# Designing a minibinder for a SirA-like protein

The target, a SirA-like family protein from Photobacterium leiognathi: MEILSLDLTTQRCPLALLLAKRACAKLLSEQQLELRISDSGARSDIPRYLLNHGYIIDTVVNDNTQLVMLVKKGHASTC

The starting minibinder, 75 residues long: QYHRDGYTVRFDGESRAVVELSRTMRFEAVLNKDGTWSFIQRTKYEVELLIAEPFAREEIADTLIELAEIVRALQ

Modelled complex:
Amino acid sequence: MEILSLDLTTQRCPLALLLAKRACAKLLSEQQLELRISDSGARSDIPRYLLNHGYIIDTVVNDNTQLVMLVKKGHASTC
Amino acid sequence: QYHRDGYTVRFDGESRAVVELSRTMRFEAVLNKDGTWSFIQRTKYEVELLIAEPFAREEIADTLIELAEIVRALQ
């Protein structure tokens, strides 16, 4: 219902992932986080990390300049 | 010094902190004259400024450790 946003388009990993991880950890069950990512390494690493940690991702934009994702917490741990 | 999760953060005065991941990789946090902190990744061949922004001093050690954990998770 509530959508928060985080713009990481000027960041690379490991910092980009740190910021994404911290923002996602704060999500309540009724919130989603819109993440914007530009760096090619971050565009690969961040979704992989989040999926491995049980987050649900919906890709909104995936073009040559940006990846935009909506992230929300998963139900039970998938690990 | 600050110890957590198997990492040791070493403070060098009030203006620099370091966490070493290996003999060839570490993260450093350095307090700048304007009051911001620079977080730096050092490897054997490269030095990279990650960010230079305001951080509270009490969050410096935990931030260094999280960066270290993230590098391990990405490997």
């Amino acid at each position: 219902m509530e959508i928060l946003s985080l713009d990481l388009t000027t960041q690379r990993c490991p910092l980009a992932l740190l910021l994404a991880k911290r923002a996602c950890a704060k999500l309540l069950s009724e919130q989603q986080l819109e993440l914007r990512i530009s760096d090619s390494g971050a565009r690969s690493d961040i979704p992989r990390y989040l999926l491995n940690h049980g987050y649900i991702i919906d890709t909104v934009v995936n073009d040559n300049t940006q990846l935009v994702m909506l992230v929300k917490k998963g139900h039970a741990s998938t690990c | 010094q600050y110890h957590r999760d198997g990492y040791t953060v070493r403070f060098d005065g009030e203006s620099r902190a370091v966490v070493e991941l290996s003999r060839t990789m570490r993260f450093e946090a350095v307090l700048n004259k304007d009051g911001t902190w620079s977080f730096i990744q050092r490897t054997k061949y490269e030095v990279e400024l990650l960010i230079a922004e305001p951080f509270a001093r009490e969050e410096i050690a935990d931030t260094l450790i999280e960066l270290a954990e993230i590098v391990r998770a990405l490997q």

The site on the target runs from a loop, Thr10 to Cys13, into a helix bearing nonpolar Pro14, Leu15, Leu17, Leu18 and Leu19, with charged Lys21, Arg22 and Asp45 nearby. The binder meets it mainly with strand 6 and helix 1.

All structures and binding outcomes here come from computation, not measurement. Each mutant is made from the baseline, the best design so far, and compared with it.

## Strand 6 and the neighboring helix

What does E48W/T63F/L67I do to the starting design?

Prediction: The modelled interface deteriorates sharply. In the baseline, binder Glu48 forms a salt bridge with target Arg12, Thr63 hydrogen-bonds to target Arg22, and Leu67 rests against target Pro14 and Leu18. The aromatic replacements cannot reproduce both polar links, but the mutant has no reliable placement, and no single change can be blamed.

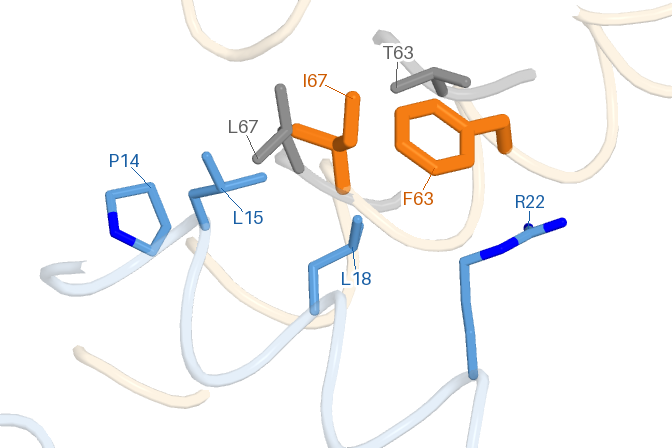
T63F and L67I, with old side chains in gray, new ones in orange, and target Pro14, Leu15, Leu18 and Arg22 in blue. Only one of the repeated predictions is pictured each time, with dashes for its possible hydrogen bonds; only those that persist from model to model count as bonds in the text.

How does S15N/E48R compare?

Prediction: It is superior by the score, and both changes enter the baseline. Binder Arg48 gives up the salt bridge to target Arg12, yet lies against that residue despite their like charges and hydrogen-bonds to the backbone of target Cys13. Binder loop position 15 has no consistent contact before or after, so Arg48 is the likelier contributor, though neither change is tested alone.

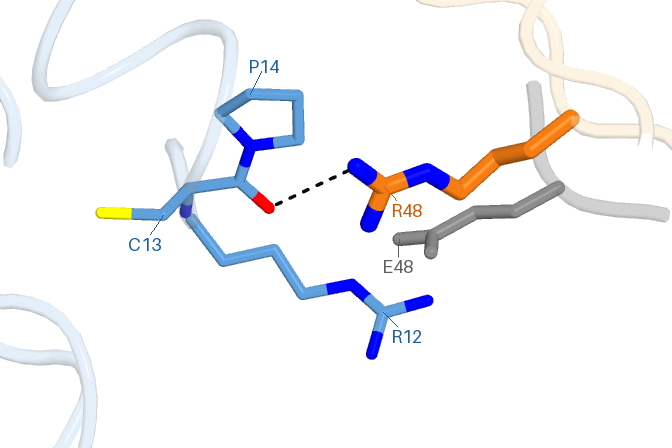
E48R beside target Arg12, Cys13 and Pro14.

What follows from F27W/R48Y/I70F?

Prediction: These changes are expected to destabilize the complex greatly. Beforehand, binder Phe27 touches target Pro14, Arg48 bonds to the target backbone, and Ile70 covers target Pro14, Leu17 and Leu18. Larger rings may crowd this surface, but without a trustworthy bound structure the cause stays open.

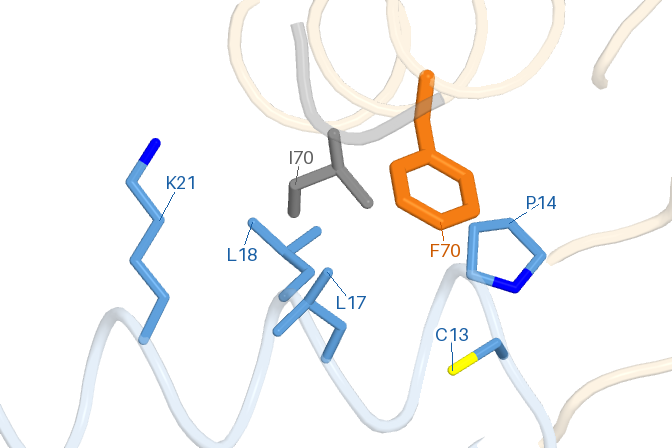
I70F among target Pro14, Leu17, Leu18 and Lys21.

Where does R48E/L49E/T63V rank?

Prediction: It is inferior by the score. Binder Glu48 loses the arginine's hold on the target loop, Glu49 only grazes target Arg12, and Val63 lacks the hydroxyl that bonded to target Arg22. Binder Ile51 also leaves target Leu15. New links from binder Glu53 to target Gln11 and binder Glu59 to target Arg22 apparently fail to compensate.

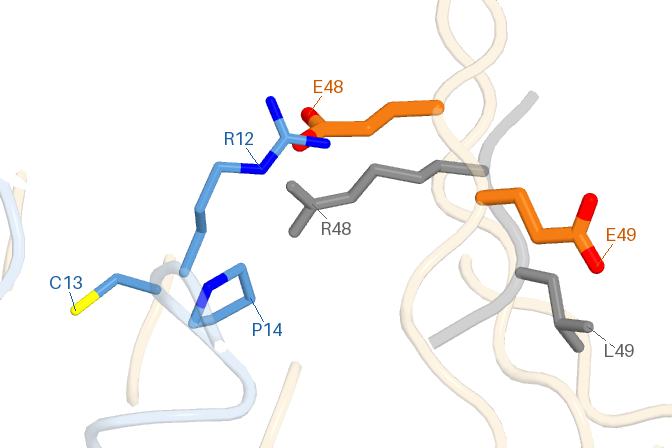
R48E and L49E near target Arg12, Cys13 and Pro14.

What happens with I51T/T63D/L67I?

Prediction: The modelled interface deteriorates severely. The changes replace binder Ile51 on target Leu15, Thr63 on target Arg22, and Leu67 on target Pro14 and Leu18. Aspartate could in principle pair with the arginine, but no dependable pose emerges to show that or to separate the effects.

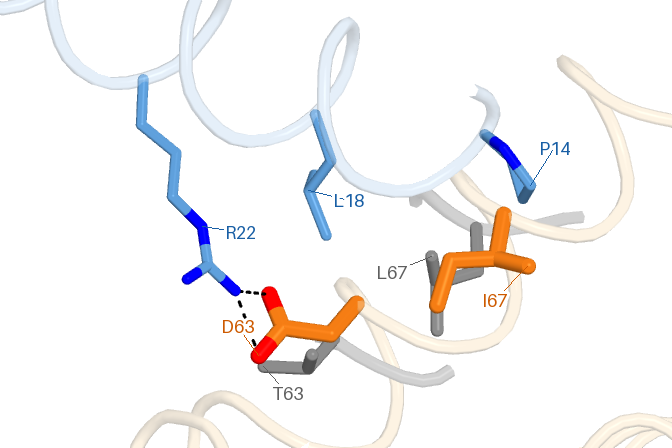
L67I and T63D with target Pro14, Leu18 and Arg22.

How does R10K/T63V fare?

Prediction: The pair is expected to destabilize the complex. Binder position 10 makes no lasting contact with either side chain. At binder position 63, valine keeps threonine's shape but swaps its hydroxyl for a methyl, reducing the hydrogen bond with target Arg22 to a faint touch. That loss is the likelier cause.

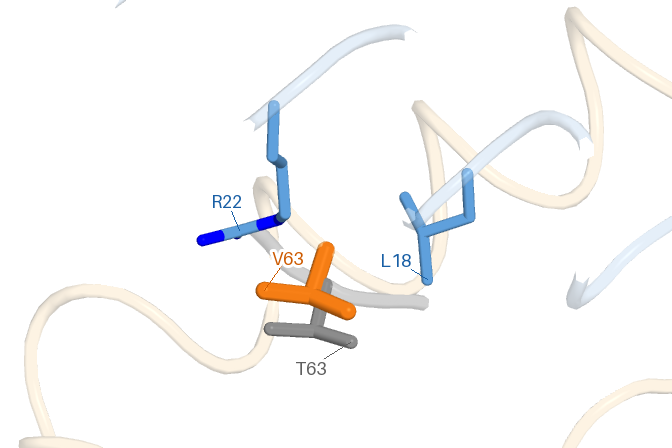
T63V next to target Leu18 and Arg22.

## Around the target's proline and leucines

What is the effect of Q41Y?

Prediction: The score is essentially unchanged, and the baseline keeps Gln41. On binder strand 5, glutamine only brushes target Pro14, whereas tyrosine sits against it. Aromatic rings often pair well with proline, but this added contact brings no clear advantage.

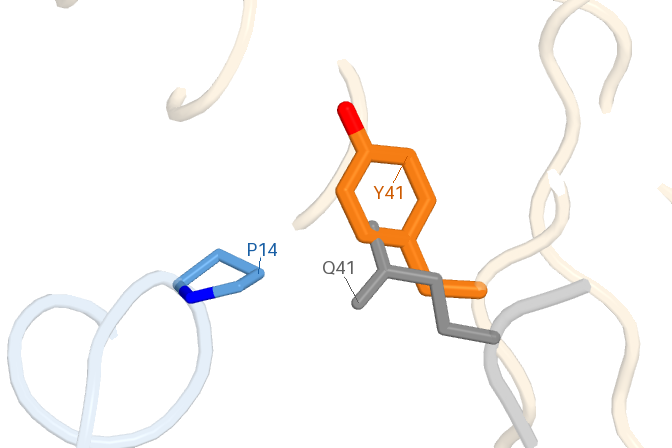
Q41Y beside target Pro14.

What comes of I70A/L74Y?

Prediction: This mutant is far inferior by the score. Alanine removes most of binder Ile70's bulk from target Pro14, Leu17 and Leu18, while tyrosine adds a ring where binder Leu74 meets target Leu17 and Asp45. A cavity, crowding or both could be responsible, but the mutant cannot be placed with confidence.

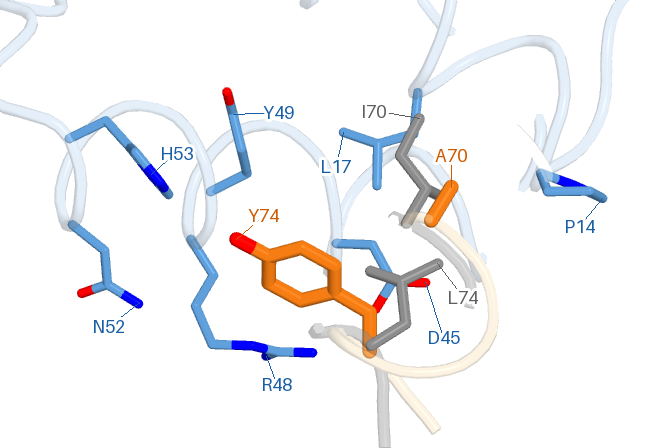
L74Y and I70A with target residues including Pro14, Leu17, Asp45 and Tyr49.

What does L67V do?

Prediction: The modelled interface improves, and Val67 joins the baseline. The shorter helix residue gives up leucine's contacts with target Pro14 and Leu18, while binder Ile51 reaches target Pro14 and binder Glu53 reaches target Leu15. Binder Phe27 loses its contact, and Arg48 loses both its backbone bond and its close approach to the charge of target Arg12. Strand 6 may settle more favorably, but these mixed shifts do not clearly explain the gain.

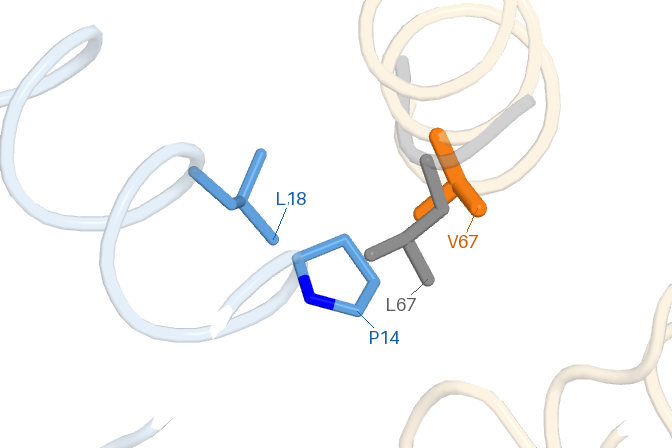
L67V with target Pro14 and Leu18.

How does the complex respond to I51K?

Prediction: It is expected to be strongly destabilized. Binder Ile51 lies on target Pro14 and Leu15, whereas lysine lies against target Gln11. A long, charged side chain probably suits the nonpolar patch poorly. Binder Glu53 gains a hydrogen bond to target Gln11, and binder Val67 and Val71 reach target Pro14, without offsetting the change.

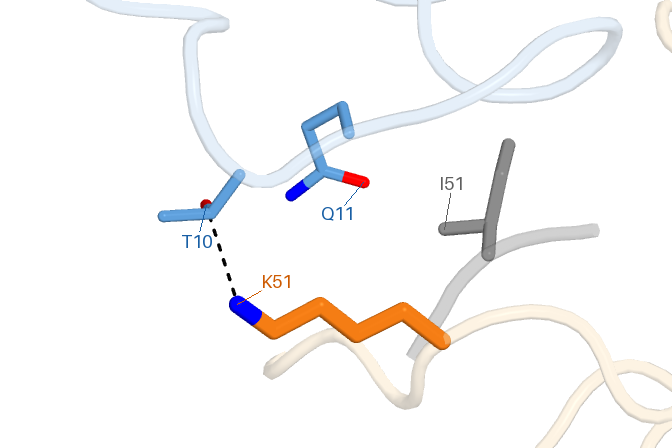
I51K near target Thr10 and Gln11, with the old binder laid onto the new pose.

Where does E53L/E66Q stand?

Prediction: By the score, it is greatly inferior. In the baseline, binder Glu53 touches target Leu15, and binder Glu66 lies on target Leu18 while forming salt bridges with Lys21 and Arg22. Neutral glutamine cannot keep those bridges, a plausible cost, although the paired changes and an uncertain pose prevent a firm explanation.

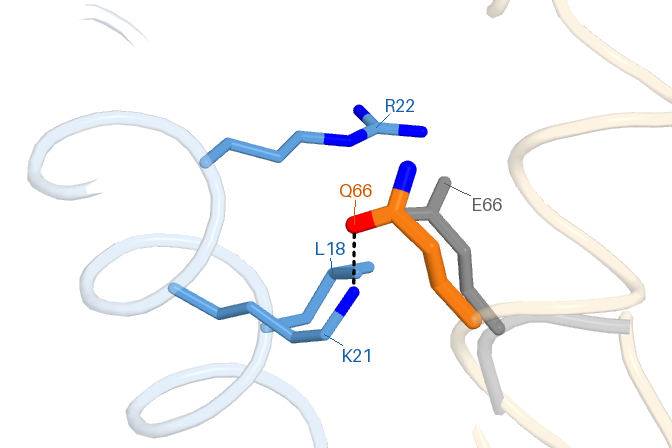
E66Q facing target Leu18, Lys21 and Arg22.

What about L74K?

Prediction: The modelled interface deteriorates drastically. Binder Leu74 sits against target Leu17 and Asp45. Lysine might seem a natural partner for the aspartate, yet no convincing bound arrangement results, suggesting that nonpolar contact with target Leu17 matters more than a possible charge pair.

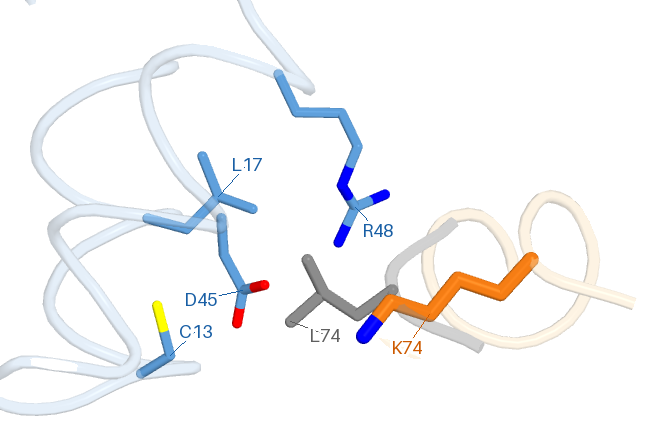
L74K laid onto the earlier design's pose, with target Cys13, Leu17, Asp45 and Arg48.

What results from L50W?

Prediction: A large destabilization of the complex is computed. Binder Leu50 contacts target Pro14, and tryptophan reaches Leu15 as well. However, the binder shifts: its Ile51 leaves target Pro14 and its Glu53 leaves target Leu15, although its Val71 gains contact with the proline. The bulky ring seems to displace its strand neighbors.

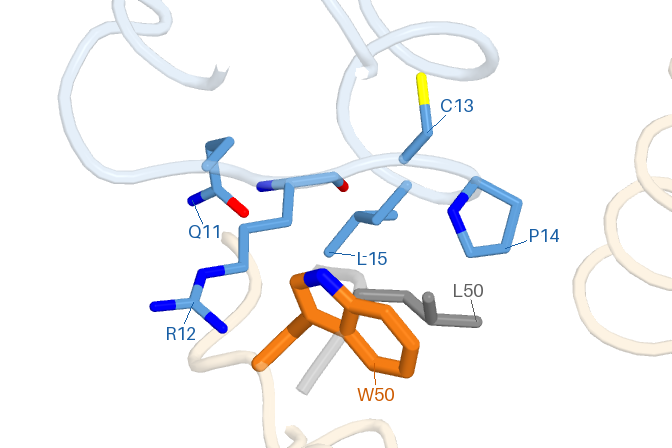
L50W along target Gln11 to Leu15, with the old binder laid onto the new pose.

## The helix face and the adjoining strand

How does E66G rank?

Prediction: It is markedly inferior by the score. Glycine loses the salt bridges to target Lys21 and Arg22 and only skims Leu18 and Lys21, while binder Leu50 comes off target Pro14. Binder Glu69 picks up target Lys21, evidently without making up the difference. Glycine may also loosen the binder's helix.

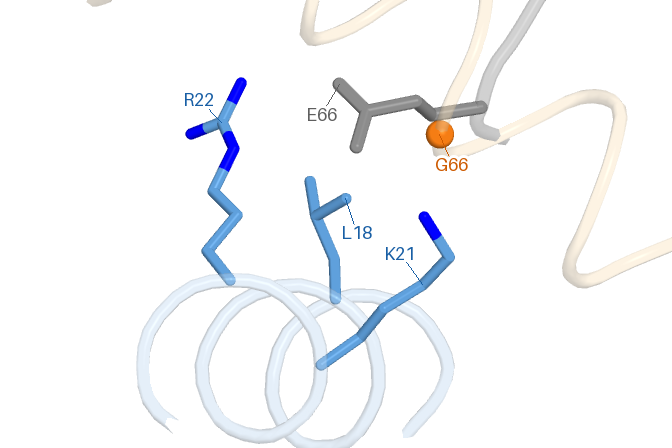
E66G opposite target Leu18, Lys21 and Arg22.

What is the outcome of I70M?

Prediction: The modelled interface deteriorates steeply. Methionine keeps isoleucine's contacts with target Leu17, Leu18 and Lys21 but misses Pro14. Both side chains are nonpolar, so the branched shape of binder Ile70 probably matters for fitting against the proline.

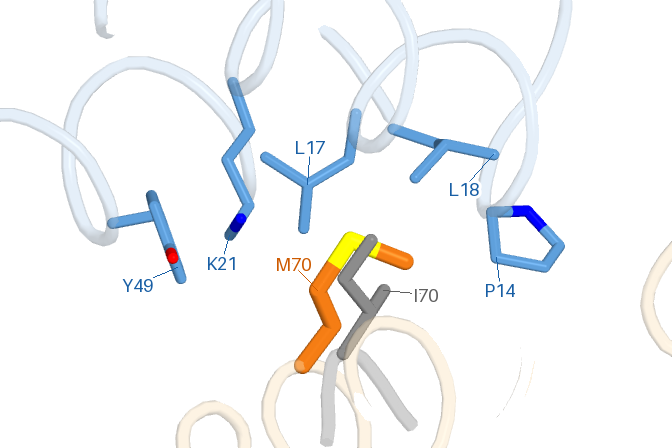
I70M amid target Pro14, Leu17, Leu18, Lys21 and Tyr49.

What do I51G/E66D/V67L do together?

Prediction: They are expected to stabilize the complex, and all three enter the baseline. In a shifted pose, binder Gly51 only lightly touches target Thr10, Gln11 and Leu15, while the restored Leu67 spans target Pro14, Leu15 and Leu18. Binder Asp66 retains target Leu18 and the Arg22 salt bridge but releases Lys21.

Elsewhere, binder Phe27 meets target Pro14, binder Phe39 takes over from Glu53 on target Leu15, and binder Arg48 again nears target Arg12. Removing the side chain at 51 may permit this repacking, but no change can be credited alone.

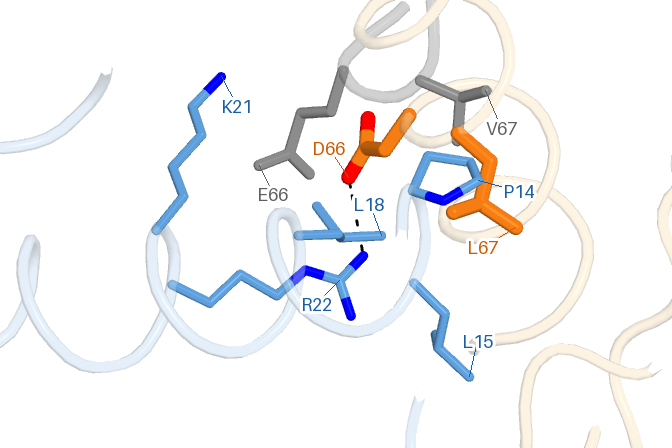
E66D and V67L with target Pro14, Leu15, Leu18, Lys21 and Arg22.

How does L50T/F55N compare?

Prediction: The modelled interface deteriorates heavily. Binder Leu50 covers target Pro14 and Leu15 and shares a backbone-to-backbone hydrogen bond with target Arg12, while binder loop residue Phe55 grazes target Leu19 and Arg22. Neither replacement holds a contact. The binder moves, and its Phe39 packing and Arg48 backbone bond disappear despite new contacts along its helix. Losing Leu50 is the likelier cause, though it is not isolated.

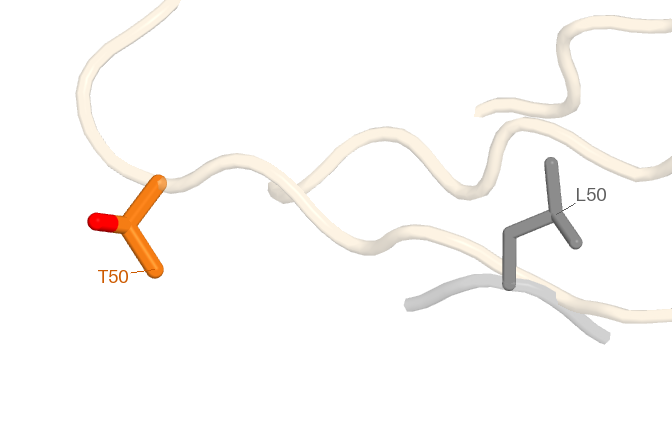
L50T, with the old binder laid onto the new pose and no target residue near enough to draw.

## The whole interface

The best design overall carries S15N/E48R/I51G/E66D, with Leu67 as at the start. It is far superior to the starting design by the score, and its interface is predicted with confidence.

Its sequence: QYHRDGYTVRFDGENRAVVELSRTMRFEAVLNKDGTWSFIQRTKYEVRLLGAEPFAREEIADTLIDLAEIVRALQ

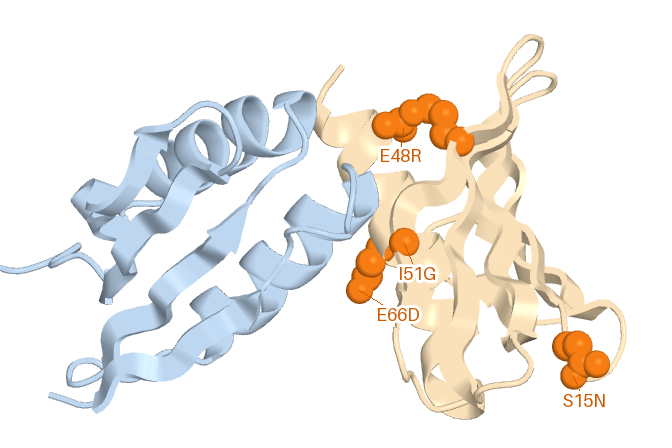
The final complex, with the target pale blue, the binder pale orange, and side chains that differ from the start as orange spheres.

What does this target want from a binder?

The predictions favor closely fitted nonpolar side chains over target Pro14, Leu15, Leu17 and Leu18. Binder Leu50, Ile70 and Leu74 have the clearest support, joined in the final model by Phe27, Phe39, Leu67 and Val71. Binder positions 51 and 67 appear to depend on context: valine at 67 is preferred alongside Ile51, while leucine serves alongside Gly51 and Asp66.

Around that patch, the predictions favor an acid at binder position 66 and probably threonine at 63, both facing target Arg22. Along the target loop, the favored design uses Arg48 to bond to the Cys13 backbone, the Leu50 backbone to pair with Arg12, and Ala52 and Glu53 to bond to Gln11.

On the binder, they argue against lysine at 51 or 74, tryptophan at 50, methionine at 70, glycine at 66, and adding several large aromatics at once.